# Tuning a nanobody against Opiinae odorant binding protein 14

Target, odorant binding protein 14: MVKYMLNAVVLFCLMGYLSAGEIPQEFKEVAGDIPKSCIAETGVTVDLIERARTGDLAEDGNLKCYLKCIMVNLGMISEKGLNFEKMIEMVQADMKDLAKQLSTTCKDIKPNAEGDQCQLAFDFMKCFYKGFPNDFFVL

Starting nanobody (VHH): QLQLVESGGGLVQAGGSLRLSCTASGSSIGMGWFRQGPGKEREFVAYILWATGRTYYADSVKGRFTISRDNAKNTLYLQMNSLKSEDTAVYYCAALFLGRDFTLVWGKGTRVTVSS

Modelled complex:
Amino acid sequence: MVKYMLNAVVLFCLMGYLSAGEIPQEFKEVAGDIPKSCIAETGVTVDLIERARTGDLAEDGNLKCYLKCIMVNLGMISEKGLNFEKMIEMVQADMKDLAKQLSTTCKDIKPNAEGDQCQLAFDFMKCFYKGFPNDFFVL
Amino acid sequence: QLQLVESGGGLVQAGGSLRLSCTASGSSIGMGWFRQGPGKEREFVAYILWATGRTYYADSVKGRFTISRDNAKNTLYLQMNSLKSEDTAVYYCAALFLGRDFTLVWGKGTRVTVSS
């Protein structure tokens, strides 16, 4: 919690000083629609999402499909599976190195024989946490 | 790094139409339009998610404005119909990126003036 508070204050000051990074209030609700709609679509509980943010990735079907819904909306999963090229393109500059490392470390995460993309997303997030626990996050 | 170049602004009479364009140098999660009128804060106008094509509109422009994208040209459009004097603003293109939270990259803006 202290890390987040300190980082949030520094980021807020820099964004205010640069005047380019502030997200208008009305758009915060639009940007927040991705997690909100994925909760509604999958029925996942907020408790399971909060646990996932700490690396506690429960073997719950709704959580798995929530993660898939998020990744599909971001363009990171398509009918062909994980799209690491898109993942690298969509992150801001200071996360490009992490995305490239994920694409190397987690490259072998593939759909199962049934093509279960909820399981694919879940397996990727487990790989992310295992390889990069200090950088791990869930929307 | 990502560069956004808006065009298509100008002077138009109330009831008229205008089409704004924004060309992006690369990909993002989604792109949208924002505007800042005289003495007002910058406000959301319209947004489109790249992967799903899902669109969002501010209530003040629903039914009058249409957002679209040409994937081959990497270009975002805003078709503005039935323009009103209150639509007078600098219109900014913006692209959405993933950090630890969502972040926006802004274009320089294009001015739209709607005269009576």

The site on the target was a hydrophobic surface formed by Ile23, Phe27, Val30, Ile34, Leu74, Met90, Val91, Phe137 and Leu139, bordered by acidic residues including Asp33, Glu89 and Asp135. The nanobody covered it with both loops and framework. All structures and binding effects here were computed, not measured, and may be mistaken.

Numbering runs sequentially along each chain and follows no antibody scheme. Each design was built on the baseline, meaning the best design so far, and compared with it.

## Around target Leu74, Met90 and Phe27

I29V+F97L came out ahead of the starting nanobody in the prediction. Binder Ile29 had touched target Leu74 and Met90, while the shorter valine reached only Leu74. Binder Leu97 lay against target Met90 and Gln92 as the phenylalanine had, and binder Ser27 gained a backbone hydrogen bond to target Glu89. Smaller hydrophobic side chains may have let the loops settle better. Both mutations entered the baseline.

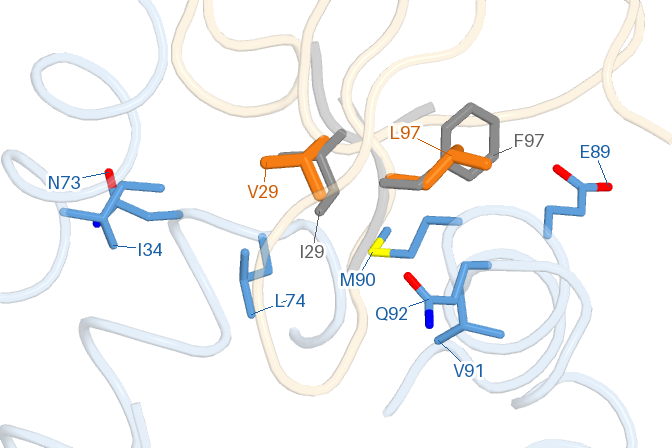
I29V+F97L near target Leu74, Met90 and Gln92, with old side chains gray, new ones orange and target residues blue. Throughout, dashed lines are the polar contacts of just the one model drawn; the description keeps to bonds found in a majority of the models.

With F102L+L104E, computed binding fell sharply. Binder position 102 still touched target Ala31, and Glu104 met target Ile23 as well as Phe27, the leucine's old partner. Binder Phe44, however, lost target Phe27. Placing a carboxylate against nonpolar side chains was probably costly, though removing the ring at 102 may also have mattered.

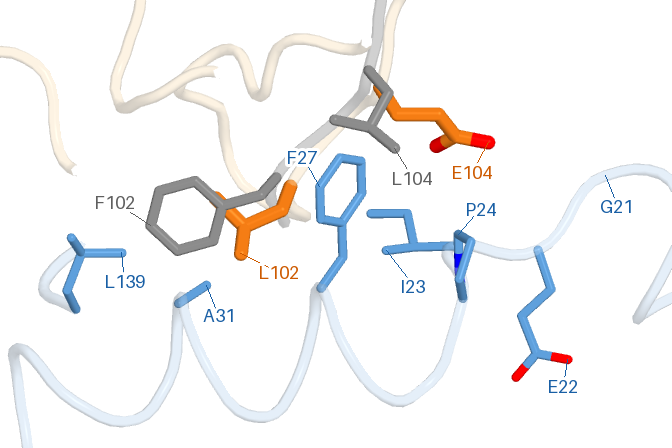
F102L+L104E with target Ile23, Phe27 and Ala31.

The calculation strongly disfavored V29Y+A51T. Where binder Val29 had touched only target Leu74, tyrosine also reached Ile34 and hydrogen-bonded to the Ala31 backbone. Binder Thr51, replacing an alanine that made little contact, met target Leu74 and bonded to the Asn73 backbone. In exchange, binder Ser27 lost its backbone bond to target Glu89, and binder Thr52 and Leu97 left target Asn73 and Met90, respectively. The extra bulk seemed to gain contacts at its neighbors' expense.

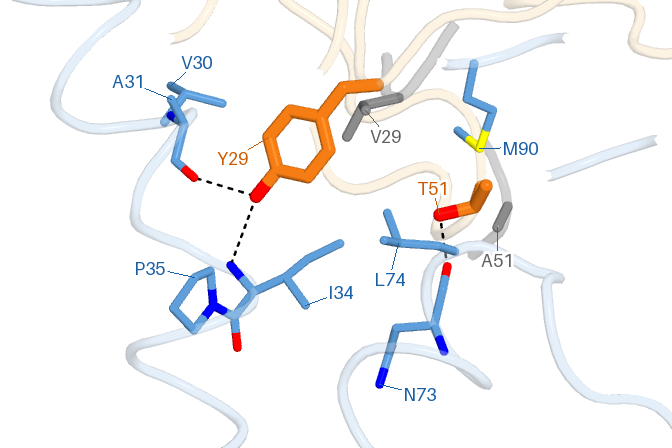
V29Y+A51T with target Ala31, Ile34, Asn73 and Leu74.

Y47R+L104Q was much less likely to bind, by the model. Binder Tyr47 had covered target Phe27 and Val30, but arginine kept only Val30. Binder Gln104 merely grazed target Phe27, where leucine had rested, and binder Phe34 and Phe44 lost target Pro24 and Glu26. Both mutations withdrew nonpolar surface from the same patch, a plausible cause of the drop.

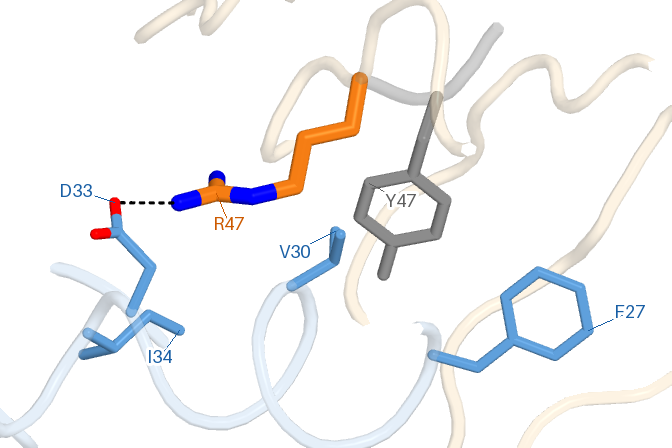
Y47R with target Phe27 and Val30.

## The polar rim: target Gln92, Glu89 and Asp33

S28H+T103S came out behind in the prediction. Binder position 28 hardly reached target Met90 as either residue, and Ser103 preserved the threonine's hydrogen bond and packing with target Gln92. The contacts did not explain the loss.

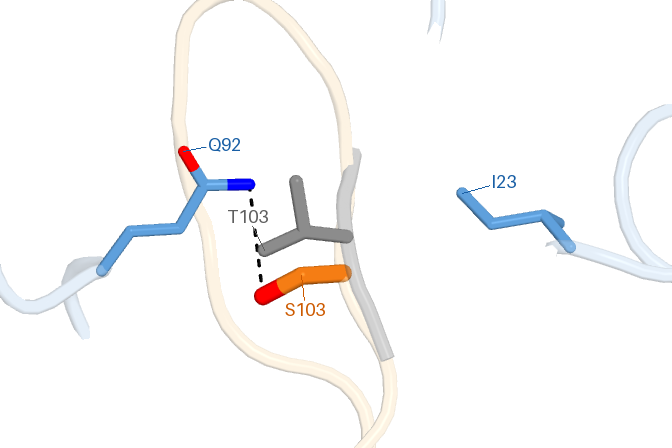
T103S with target Ile23 and Gln92.

G26Y+L49Q raised computed binding and became the baseline. Binder Tyr26 lay against target Glu89, which glycine had scarcely reached, and neighboring Ser27 gained a hydrogen bond to target Lys86. Binder Gln49 kept the leucine's contact with target Ile34. Glutamine can pack through its methylenes while leaving its amide in water, which may have suited the edge of this patch.

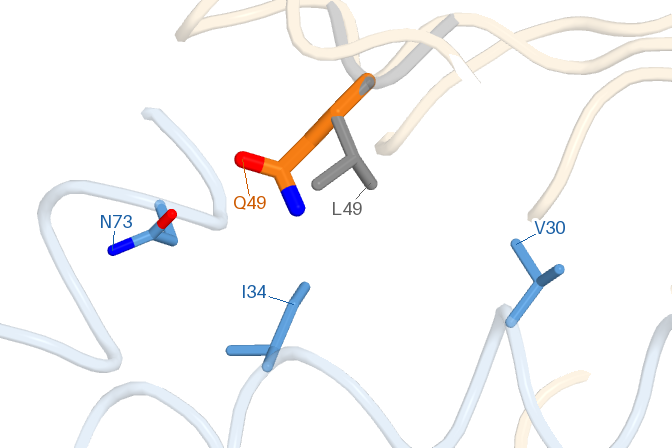
L49Q with target Val30, Ile34 and Asn73.

S27D+Y47T landed far behind in the prediction. Binder Ser27 had hydrogen-bonded to target Lys86 and Glu89; aspartate lost those bonds and put a negative charge beside the glutamate. Binder Thr47 kept target Val30 and bonded to the Glu29 backbone, but gave up the tyrosine's contact with Phe27. The nanobody shifted, and its Phe34 left target Pro24 and Phe27. Charge repulsion and the missing ring could both have contributed.

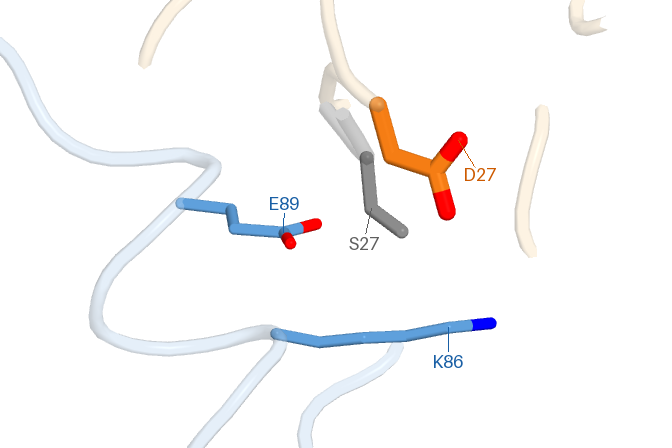
S27D with target Lys86 and Glu89.

Y26G+R54K left computed binding about the same, so the baseline stood. Binder Lys54 formed the same salt bridge to target Asp33 as arginine. Restoring binder Gly26 removed its packing on target Glu89, and the bond from binder Ser27 to target Lys86 went too. This hinted that L49Q had mattered more in the earlier gain, although neither mutation was tested alone.

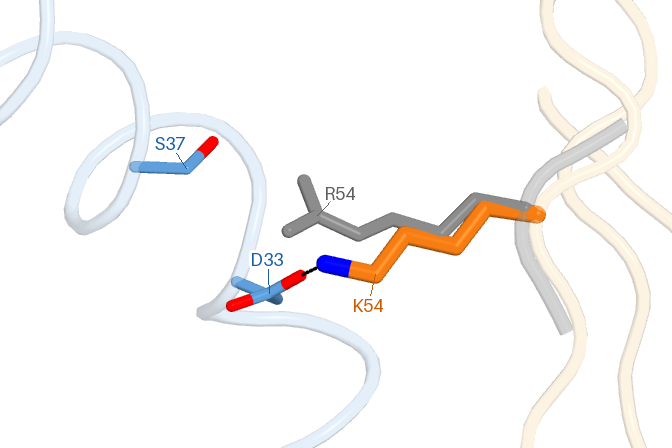
R54K with target Asp33 and Ser37.

## CDR3 and the framework face

The calculation had no real preference between Y47F+T103S and the baseline, which was kept. Binder Phe47 covered target Phe27 and Val30 just as tyrosine had, suggesting that the ring mattered more than the hydroxyl. Binder Ser103 hydrogen-bonded to target Gln92, which the threonine only rested against in this baseline, with no evident benefit.

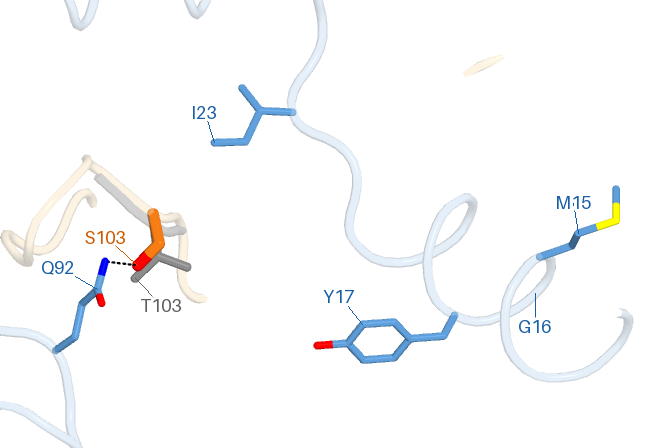
T103S shown beside target Ile23 and Gln92.

T103S+L104P also came out level in the prediction and was not adopted. Binder Ser103 exchanged packing on target Gln92 for a hydrogen bond. Binder Pro104 retained the leucine's contact with target Phe27 and added Ile23. Binder Ala94 picked up target Phe27, while binder Phe44 lost it along with Val30. Unlike glutamate and glutamine, proline kept position 104 nonpolar, perhaps explaining why it was tolerated.

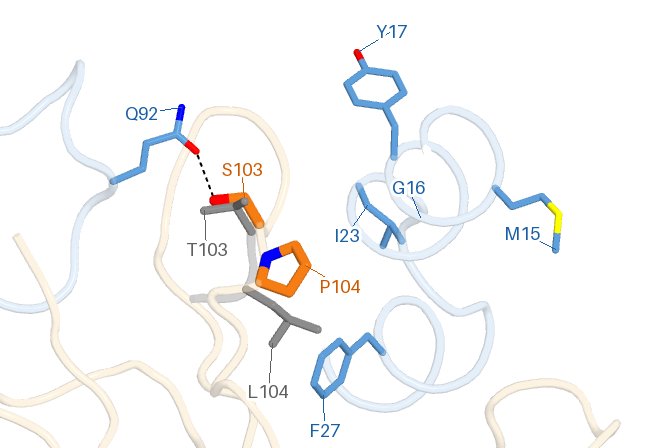
T103S+L104P with target Ile23, Phe27 and Gln92.

For A51S+G99K, computed binding went down. Both original residues had made only glancing contact. Binder Ser51 now hydrogen-bonded to the target Val72 backbone, and binder Lys99 lay along target Gln92 and Met95 and formed a salt bridge with Asp94. These gains did not account for the result. The loop may have needed glycine's flexibility, or the new polar groups may have been costly to strip of water.

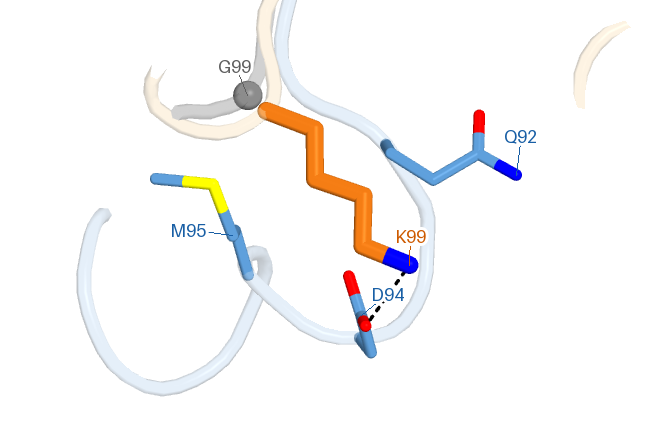
G99K with target Gln92, Asp94 and Met95.

L96A+L104P was more likely to bind, by the model, and both mutations joined the baseline. Binder Ala96 and Pro104 each touched target Phe27, as the leucines had, and the proline again added Ile23. Binder Phe102 gained target Gly32, while binder Phe44 and Tyr47 came off target Phe27. Because L104P had been neutral alongside T103S, the gain plausibly came from L96A or the pairing, perhaps by easing crowding around the target's ring.

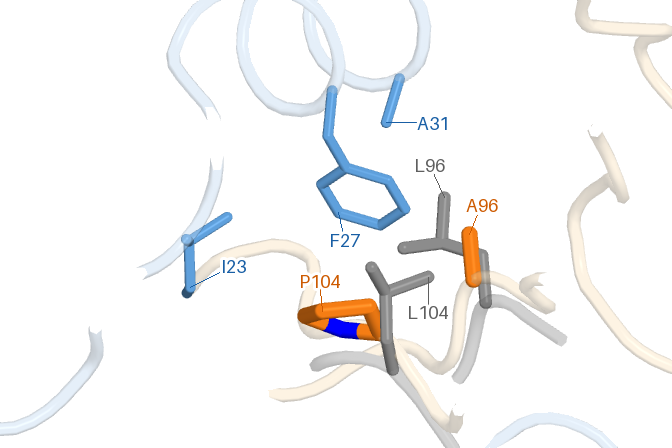
L96A+L104P with target Ile23, Phe27 and Ala31.

V29L+Y47G sent computed binding steeply down. Binder Leu29 kept the valine's contacts with target Leu74 and Met90 and added Phe27. Binder Tyr47 had rested on target Val30 and Ala31, whereas glycine only brushed Glu29. The nanobody moved, its Ser27 loosening from target Glu89 and its Gln49 leaving target Ile34. Every design lacking a ring at 47 had fared badly, though each carried another mutation too.

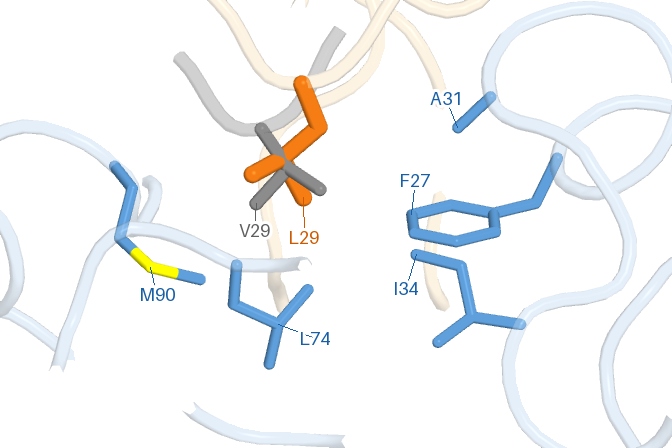
V29L with target Phe27, Leu74 and Met90.

## Toward target Phe137 and Leu139

L98N+R100L was heavily disfavored by the calculation. In the baseline, binder Leu98 made backbone-to-backbone hydrogen bonds with target Met90 and Gln92 and nestled against Val91, Phe137 and Leu139. Binder Arg100 bonded to the target Asp135 backbone and leaned on Phe137. The mutant could not be placed reliably, so its contacts were unknown. An amide would probably suit that hydrophobic cluster poorly, and a leucine side chain cannot donate arginine's hydrogen bond.

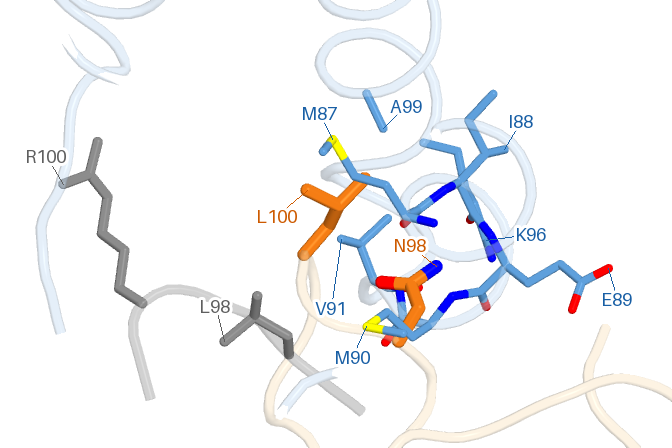
L98N+R100L overlaid on the baseline pose, with target Glu89, Met90 and Val91.

Y26R+F102L was less likely to bind, by the model. Binder Arg26 kept the tyrosine's contact with target Glu89 and bonded to its backbone, but sat near the positive charge of target Lys96. Binder Phe102 had spanned target Ala31, Gly32, Leu74 and Leu139; leucine held only Ala31. Binder Val29 and Thr103 also lost packing on target Met90 and Gln92. Repulsion, reduced coverage or both could have been responsible.

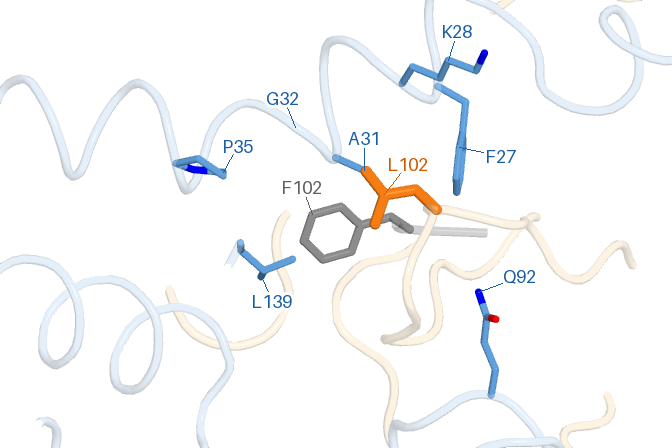
F102L with target Ala31, Gly32 and Leu139.

G99F+R100W fell far behind in the prediction. No dependable pose emerged, so there were no new contacts to inspect. Binder Gly99 had sat just off target Gln92, Met95 and Phe137, next to binder Arg100 and its bond to target Asp135. Adjacent bulky rings may have distorted the loop that presented binder Leu98.

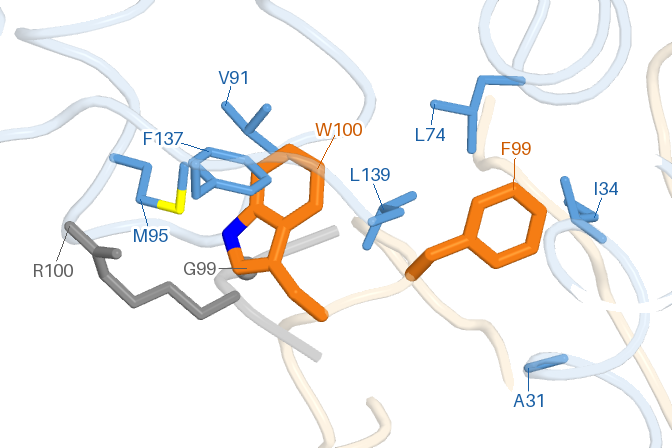
G99F+R100W overlaid on the baseline pose, with target Val91, Met95, Phe137 and Leu139.

## The whole interface

The best design carried G26Y+I29V+L49Q+L96A+F97L+L104P. It came out far ahead of the start in the prediction, with a confidently modelled interface.

Its sequence: QLQLVESGGGLVQAGGSLRLSCTASYSSVGMGWFRQGPGKEREFVAYIQWATGRTYYADSVKGRFTISRDNAKNTLYLQMNSLKSEDTAVYYCAAALLGRDFTPVWGKGTRVTVSS

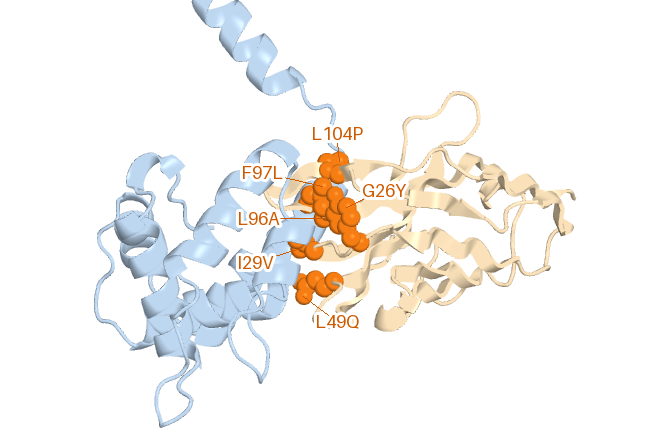
The final complex, with the target pale blue, the binder pale orange and side chains that differ from the start as orange spheres.

The predictions favored a closely fitted hydrophobic center. Binder Leu98 sat against target Val91, Phe137 and Leu139, followed in the loop by a flexible Gly99 and a hydrogen-bonding Arg100. Aromatic rings were preferred at binder 47 and 102, over target Val30 and Ala31. Compact nonpolar side chains suited binder 96 and 104 around target Phe27, as did modest aliphatic ones at binder 29 and 97 near target Met90. At the rim, the favored designs kept binder Ser27 bonded to target Glu89 and a positive residue at binder 54 facing target Asp33, with binder Gln49 beside target Ile34.

The calculation disfavored designs with polar residues at binder 98 or 104, an acid at 27, arginine at 26, larger residues at 29 or 99, or no ring at 47 or 102. Since mutations always came in pairs, these preferences remain inferences. Added hydrogen bonds or salt bridges did not reliably raise computed binding, especially when existing packing was lost.